# Shaping a minibinder against a RAMA domain-containing protein

The target was a RAMA domain-containing protein from Actinomycetes, possibly a single domain of a longer chain. Its site comprised the N-terminal tail, a short helix, an extended strand, and a patch of strands and loops further along. The binder had 86 residues and met this site with four strands and a helix.

Target sequence: MPTLSINFDPVVIAHLLKASGDDTVHVTLSLSTGAQTSSSSPVTPHGPLAELMQADLIKAGTVLTFHQRRAKRSGRAVVTADGQLIVDGHASPFPSPSKAAEAVTGNVINGWTLWHVEGVGRTLDDLRRELDSRTSR

Starting binder: HNASEIKISIELVLDKEDGRHRARLRRVMRVNGKERVLWEEEYEDVDEKLLMRIMRKQMRMFRTIYYAFGGMLEPSVSITKKRRRR

Predicted complex (target, then binder):
Amino acid sequence: MPTLSINFDPVVIAHLLKASGDDTVHVTLSLSTGAQTSSSSPVTPHGPLAELMQADLIKAGTVLTFHQRRAKRSGRAVVTADGQLIVDGHASPFPSPSKAAEAVTGNVINGWTLWHVEGVGRTLDDLRRELDSRTSR
Amino acid sequence: HNASEIKISIELVLDKEDGRHRARLRRVMRVNGKERVLWEEEYEDVDEKLLMRIMRKQMRMFRTIYYAFGGMLEPSVSITKKRRRR
């Protein structure tokens, strides 16, 4: 498993600040899909989205949205490889669709019916029903 | 079949105005060509202690996202300077 070894020690911090006195200093930390990135990542998704991800009904990078017209609220999230949600406007990933929904709406709410796959109009609950139909008869 | 193209970046701009250091911070996400600012914040009167706290928090988030995507994402760092004089 590759370890991320990028650090900003106090010497680097002092240098950046000093340099910003005469110049505008830009620091960019990026994470991006590479053309040569291995597709057989060892990460196994866990948590409530795991079954949908293992069944390929959702993938890492799947975009989820909702729009509550009357409440004038909307949200966008991206599914991570380990089954979490990165939500627009929030710093930390959330472990479940309902926790992500609560963070955006401020209320305890069922994230399975709230979040829709972007552009398709299907909820996460619709995907669970599809999975159930595949695994039963 | 269509693999998602994902880029998540943390962008920090440091400058000095009226004798005071300022930091502007953005987290930006791009998925399949669509880019969105996830979060942004500005800090006034930035000194070494504050900048250290800002960067430590950002590195913790950066590592969290890196591991949450299970090695799908390649990390990179860019530090550049743009001259302000004149």
């Amino acid at each position: 498993m590759p370890t991320l070894s990028i650090n900003f020690d106090p010497v680097v911090i002092a240098h950046l600040l000093k340099a910003s006195g005469d110049d505008t200093v830009h620091v960019t930390l990026s994470l991006s899909t590479g053309a040569q990135t291995s597709s057989s990542s060892p990460v196994t998704p866990h948590g409530p989205l795991a079954e949908l991800m293992q069944a390929d009904l959702i993938k890492a990078g799947t975009v989820l949205t909702f729009h509550q017209r009357r409440a004038k609220r909307s949200g966008r999230a991206v599914v991570t490889a380990d089954g979490q949600l990165i939500v627009d406007g929030h710093a930390s990933p959330f472990p479940s669709p309902s926790k992500a929904a609560e963070a955006v709406t401020g209320n305890v709410i069922n994230g399975w019916t709230l979040w829709h796959v972007e552009g398709v109009g299907r909820t996460l609950d619709d995907l669970r029903r599809e999975l159930d139909s595949r695994t039963s008869r | 079949h269509n693999a998602s193209e994902i880029k998540i970046s943390i962008e920090l701009v440091l400058d000095k105005e009226d004798g005071r250091h300022r930091a502007r911070l953005r987290r930006v996400m791009r998925v399949n060509g669509k880019e969105r600012v996830l979060w942004e914040e500005e800090y006034e009167d930035v000194d070494e202690k504050l900048l250290m706290r800002i960067m430590r928090k950002q590195m913790r988030m950066f590592r969290t996202i890196y591991y949450a995507f299970g090695g799908m994402l390649e990390p990179s760092v860019s530090i550049t300077k743009k001259r302000r004089r004149r």

All structures and binding outcomes described here were predicted by computation, not measured. Each design was made from, and compared with, the best design so far, and its edits were carried forward only where stated.

## The binder's sheet, helix end and following loop

The takeaway for Leu14Asp+Met29Gly was that predicted binding deteriorated sharply. Binder Leu14 had rested against target Leu16, and binder Met29 against target Val78. The variant could not be placed reliably, but adding charge at one greasy contact and deleting the side chain at another plausibly undermined the interface.

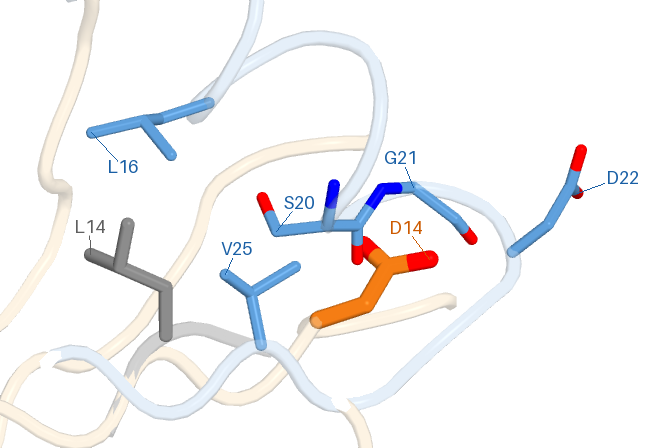
Leu14Asp laid onto the earlier pose, with the old side chain gray, the new one orange, and target Leu16, Ser20 and Val25 blue. Throughout, dashed lines are the polar contacts of just the one model drawn; the discussion ignores those that don't recur across predictions.

With Tyr66Phe+Arg85Lys, predicted binding stayed about level. Removing the hydroxyl cost a hydrogen bond to target Pro2's backbone, but the ring still lay against target Pro2, Leu4 and Leu31, suggesting that the bond was dispensable. Binder position 85 made no lasting contact in either form.

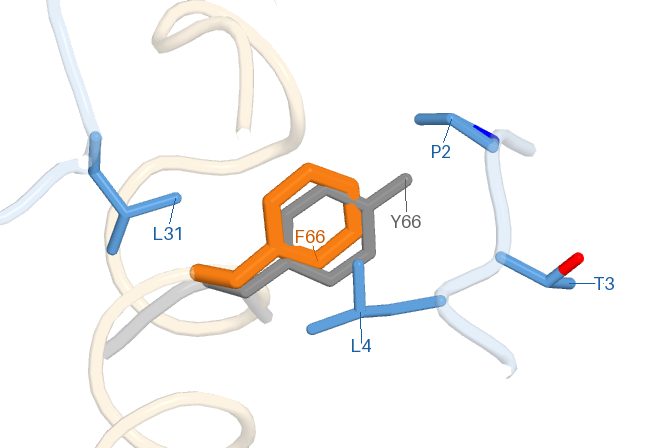
Tyr66Phe beside target Pro2, Thr3, Leu4 and Leu31.

When Met61Leu+Met72Thr+Leu73His was made, the binder was predicted to bind worse. The edited positions lost target Ser92, Ala60 and Leu31, respectively. A more polar loop probably covered the nonpolar alanine and leucine less well, although no edit was tested alone.

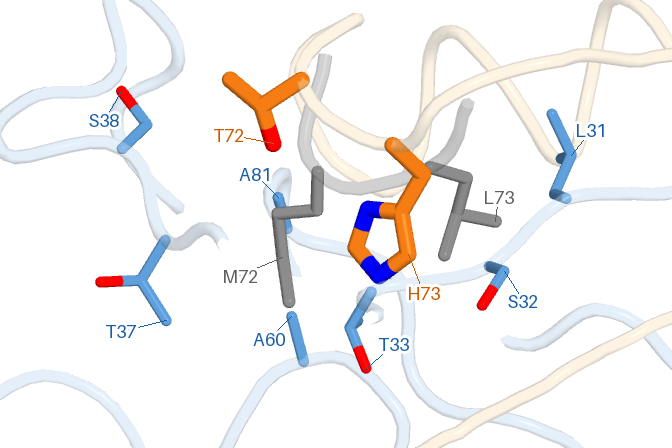
Leu73His and Met72Thr near target Leu31, Ser32, Thr33 and Ala60.

Given Leu73Asn+Ser76Tyr, the binder was expected to hold the target less well. Binder Tyr76 kept the backbone hydrogen bond to target Ser30. Binder Asn73 bonded to target Ser32 through its backbone but gave up leucine's packing along target residues 31 to 33, apparently a poor exchange.

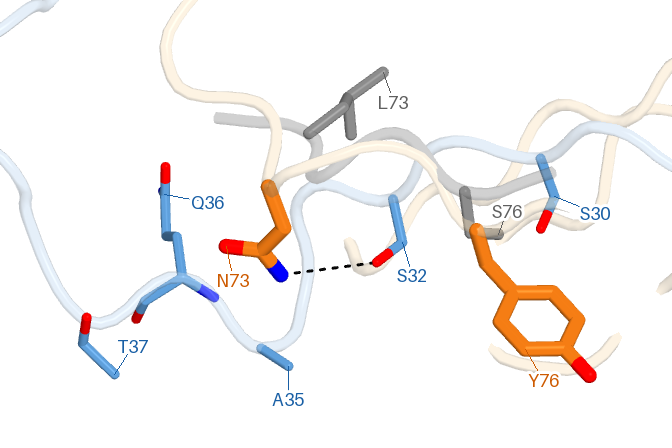
Leu73Asn+Ser76Tyr near target Ser30 and Ser32, with the old binder laid onto the new pose.

## The helix and its flanking strands

For Val31Glu+Leu51Met+Arg63Pro, the upshot was a large drop in predicted binding. Binder Met51 retained target Ile13 but lost Leu17, while binder Pro63 only grazed target Leu4, which arginine had leaned against. Proline lacks the backbone hydrogen that a helix uses, so distortion was a reasonable suspect, as was the new charge near target valines.

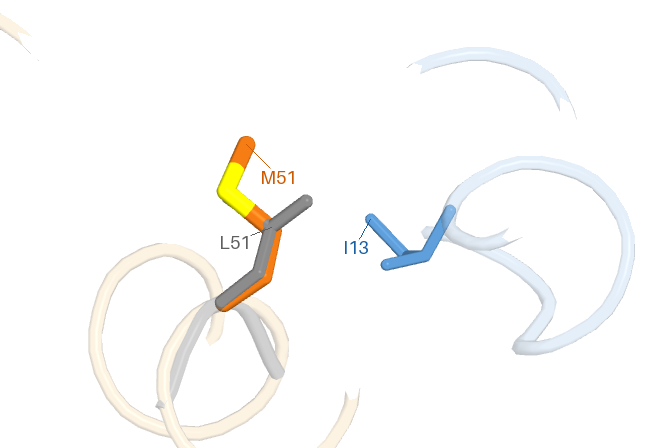
Leu51Met beside target Ile13, with the old binder laid onto the new pose.

With Glu5Ser+Asp15Leu+Lys81Leu, modelled binding more or less stayed put. Binder Leu81 added contact with target Ala19, binder Leu15 eased away from target Thr24, and position 5 remained peripheral. The small gain and loss may have cancelled.

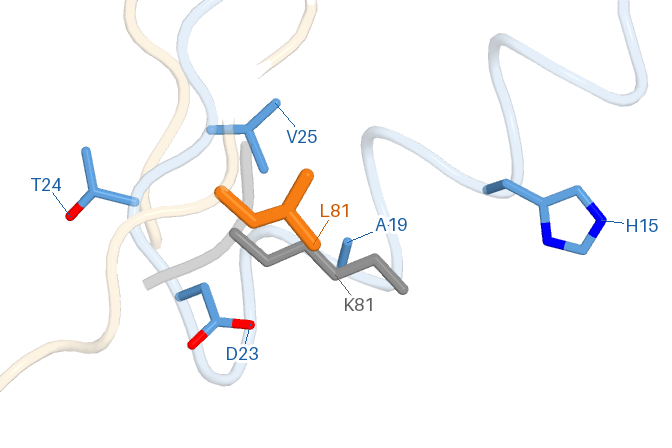
Lys81Leu near target Ala19 and Asp23.

Once Leu51Ile+Ile65Phe+Phe69Asn was introduced, the binder was predicted to bind far worse. Binder position 51 lost target Leu17, and position 65 lost target Leu31. Binder Asn69 hydrogen-bonded to target Ala81's backbone but abandoned the ring's contacts with target Ala60, Thr80 and Ile86. A polar bond seemingly could not replace so much nonpolar contact.

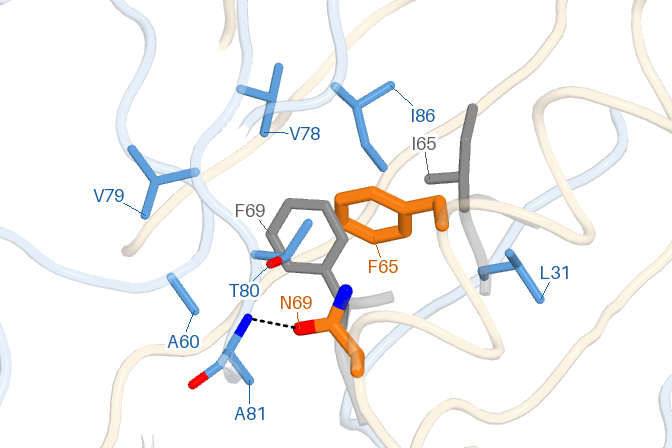
Phe69Asn and Ile65Phe among target Leu31, Ala60, Ala81 and Ile86.

Given Glu11Arg+Phe62Ile, the binder was expected to bind better, and this became the best design so far. Binder Ile62 kept target Leu29 and Leu31 but shed Leu4 and Ser30, while position 11 still only skimmed target Val27 and Thr28. The contacts did not explain the gain.

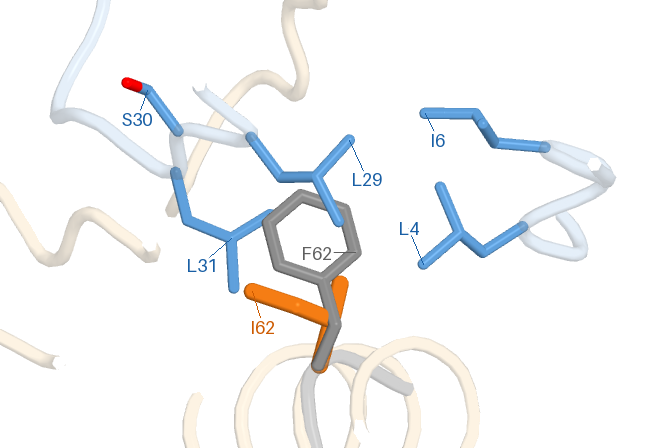
Phe62Ile among target Leu4, Leu29, Ser30 and Leu31.

The takeaway for Arg11Glu+Arg27His+Ala68Gln was that computed binding deteriorated. Binder Gln68 reached target Pro93 and replaced a backbone pairing with target Asp82 by another hydrogen bond. However, binder Thr64 lost that proline, and binder His27 drew back from target Ala91. Restoring glutamate at position 11 changed no contacts there, though its charge might have mattered.

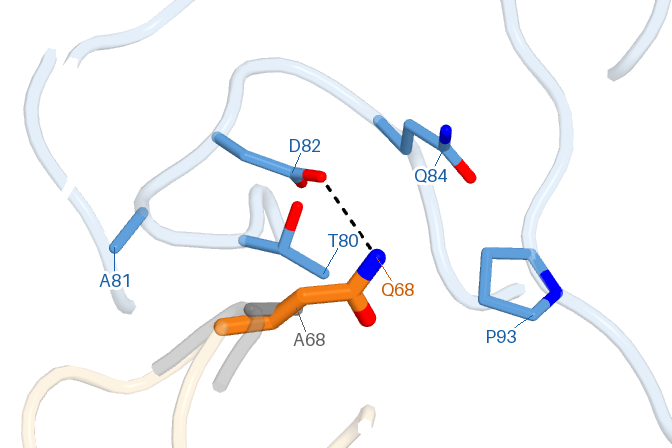
Ala68Gln near target Thr80, Ala81, Asp82 and Pro93.

With Phe69Asn+Leu73Phe, predicted binding went down. Binder Phe73 preserved leucine's contacts, whereas binder Asn69 lost target Ala60 and Ile86. This second setback involving Asn69 suggested that the patch preferred a large hydrophobic side chain.

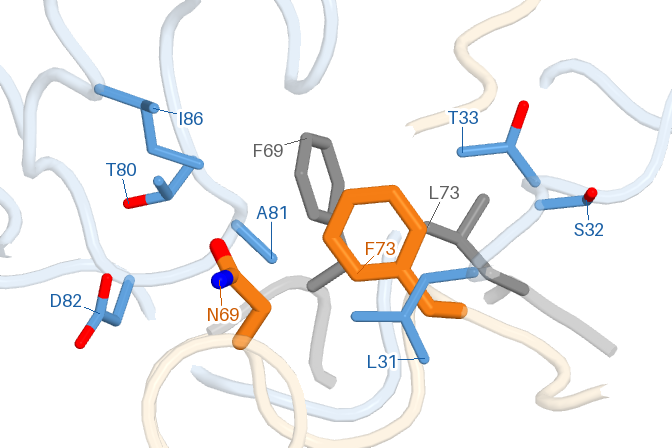
Phe69Asn+Leu73Phe near target Leu31, Thr33, Thr80 and Ile86.

When Arg11Asn+Tyr67Phe was made, the binder was predicted to bind about equally well. Binder Asn11 gained a hydrogen bond to target Thr28, while binder Phe67 lost tyrosine's contact with target Met1 and its bond to target Leu4's backbone. Either these changes balanced, or neither mattered much.

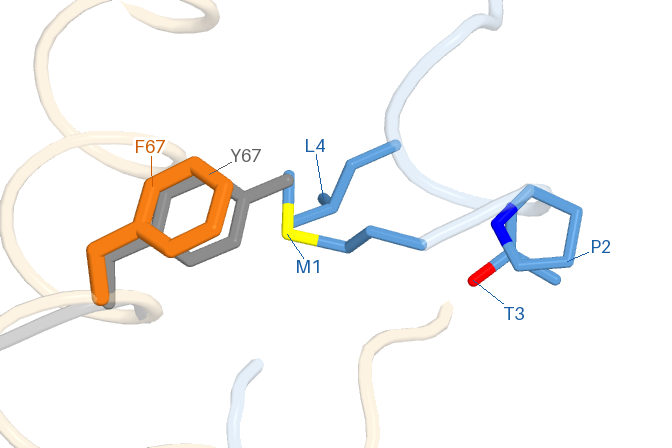
Tyr67Phe with target Met1 through Leu4.

## The strands and neighbouring side chains

Given His1Trp+Ile10Lys, the binder was expected to bind more weakly. Binder Trp1 merely brushed target Lys59, and binder Lys10 kept the backbone pairing with target Leu29. Placing a charge beside that leucine may have been costly, though contacts also shifted elsewhere.

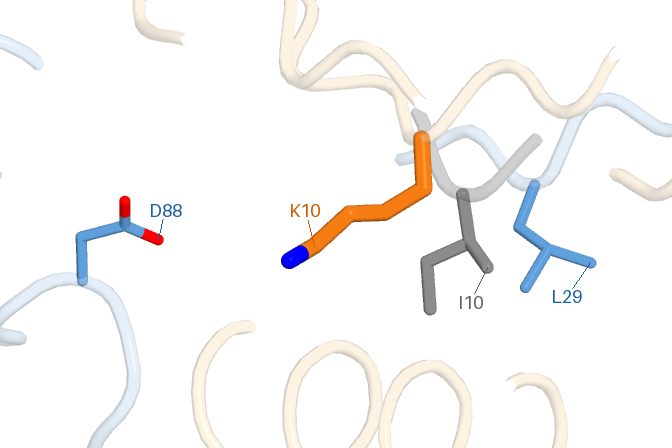
Ile10Lys with target Leu29 and Asp88.

For Leu38Phe+Ile62Tyr, the upshot was improved predicted binding, and both edits were carried forward. Binder Phe38 added nonpolar contact with target Ile86. Binder Tyr62 kept target Leu29 and Leu31, regained Leu4 and Ser30, and hydrogen-bonded to that serine's backbone. A ring with a polar tip plausibly suited this mix of leucines and backbone, but either edit could have supplied the gain.

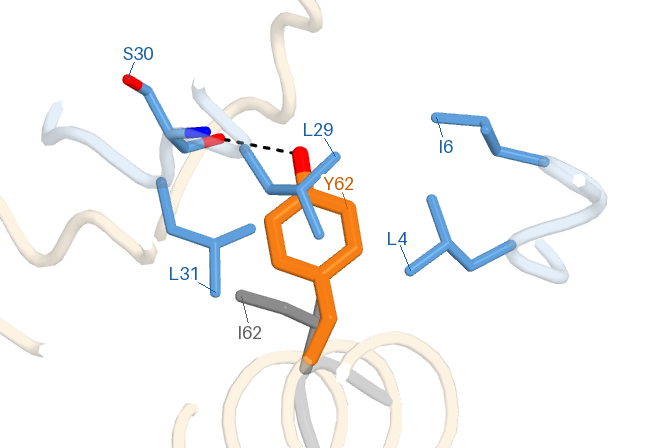
Ile62Tyr among target Leu4, Leu29, Ser30 and Leu31.

With Ser4Leu+Arg36His, modelled binding fell. Binder Arg36 had formed a salt bridge with target Asp88, which histidine replaced with a hydrogen bond, while position 4 stayed marginal. The charge pair was probably worth having despite the nearby positive charge of target Arg76.

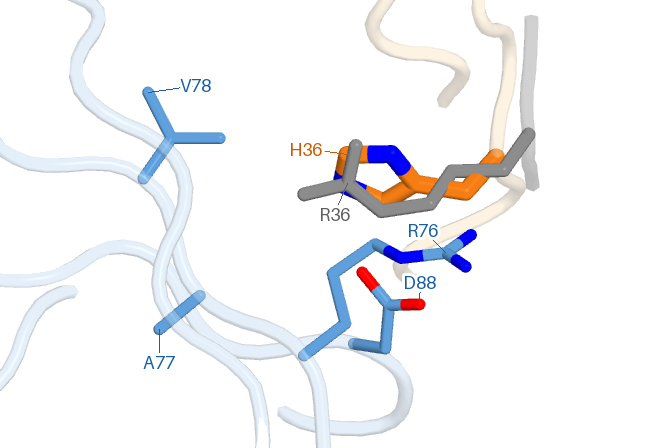
Arg36His beside target Arg76 and Asp88.

Once Glu5Asn+Leu12Gln+Ile79Thr was introduced, the binder was predicted to bind much worse. Binder Ile79 had nestled against target Leu16 and Val27, which the smaller threonine scarcely reached. Binder Gln12 kept its backbone pairing with target Val27, and binder Asn5 gained a hydrogen bond to target Thr33. Polar side chains around the target's valine likely cost more than that bond returned.

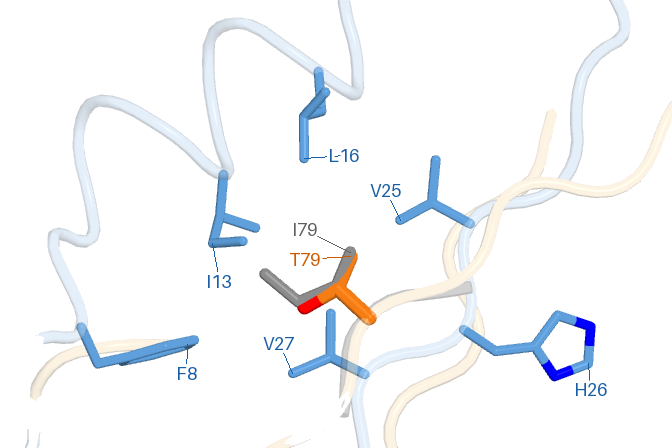
Ile79Thr near target Leu16, Val25 and Val27.

## The loops and strand ends

Given Glu5Ser+Trp39His+Glu74Lys, the binder was expected to bind less well. Binder Trp39 had covered target Gly89, His90 and Ala91, whereas histidine only grazed the glycine. Binder Lys74 kept the backbone pairing with target Ser32 and position 5 remained peripheral, so losing the broad ring was the most visible candidate cause.

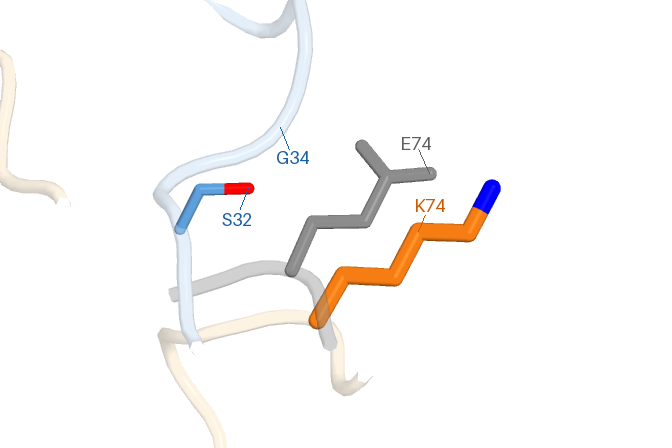
Glu74Lys beside target Ser32 and Gly34.

The takeaway for Ser4Leu+Arg27Tyr+Lys81Leu was that predicted binding improved, making this the best design so far. Binder Tyr27 lay against target Ala91, where arginine had bonded to the backbone. Binder Leu81 kept target Asp23 but lost Ala19, and binder Leu4 made only glancing contacts. Both leucine edits had appeared earlier in designs without a gain, which pointed toward the tyrosine without isolating it.

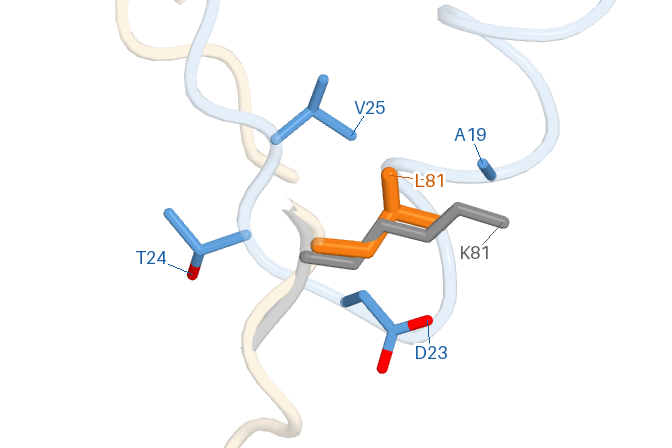
Lys81Leu with target Ala19, Asp23, Thr24 and Val25.

With Leu73Asn+Glu74Ser, predicted binding went down steeply. Both positions kept their contacts along target residues 31 to 33, so these did not explain the drop. Nearby, binder Tyr66 lost its bond to target Pro2 and binder Pro75 lost target Leu4, hinting at a looser hold on the target's tail.

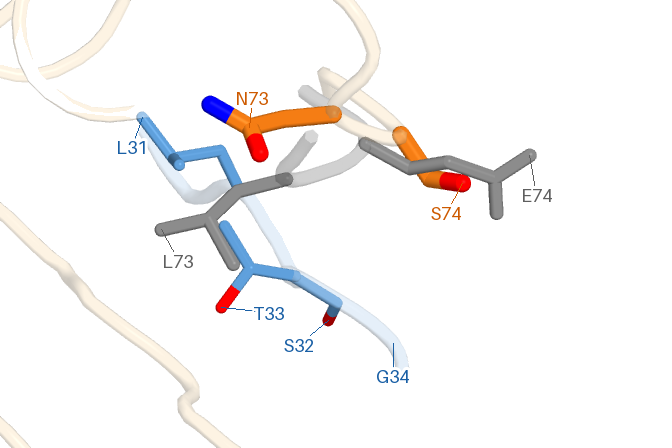
Leu73Asn+Glu74Ser beside target Leu31 through Gly34.

## The whole interface

The best design overall carried Ser4Leu+Glu11Arg+Arg27Tyr+Leu38Phe+Phe62Tyr+Lys81Leu. It was predicted to bind far better than the starting binder, with a confidently modelled interface.

Final binder: HNALEIKISIRLVLDKEDGRHRARLRYVMRVNGKERVFWEEEYEDVDEKLLMRIMRKQMRMYRTIYYAFGGMLEPSVSITLKRRRR

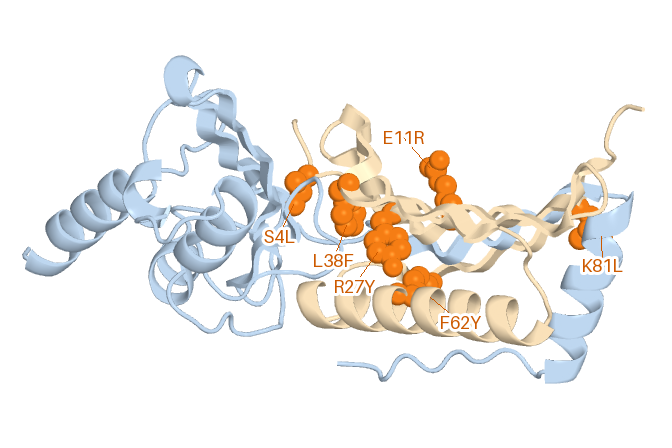
The final complex, with the target pale blue, the binder pale orange, and side chains that differ from the start as orange spheres.

The predictions favored a binder whose first and fourth strands paired backbone to backbone with the target between Thr24 and Thr33, supported by hydrophobic side chains. On the binder, these included Ile10, Leu12 and Ile79 along that strand, Leu14 and Leu51 against the target's helix, Met29 near target Val78, and Leu73 over target Leu31. They also favored aromatic binder residues: Tyr62 among the target's leucines, Phe69 by target Ala60, and Tyr27, Phe38 and Trp39 along target Ile86 to Ala91. Binder Arg36 supplied a positive partner for target Asp88.

Because edits came in groups, these preferences remained inferences. The predictions tolerated removing the hydroxyl from binder Tyr66 or Tyr67. They disfavored designs that put polar or charged residues at the hydrophobic positions, placed proline within the helix, or replaced binder Leu73, even when backbone pairing survived or a new hydrogen bond appeared.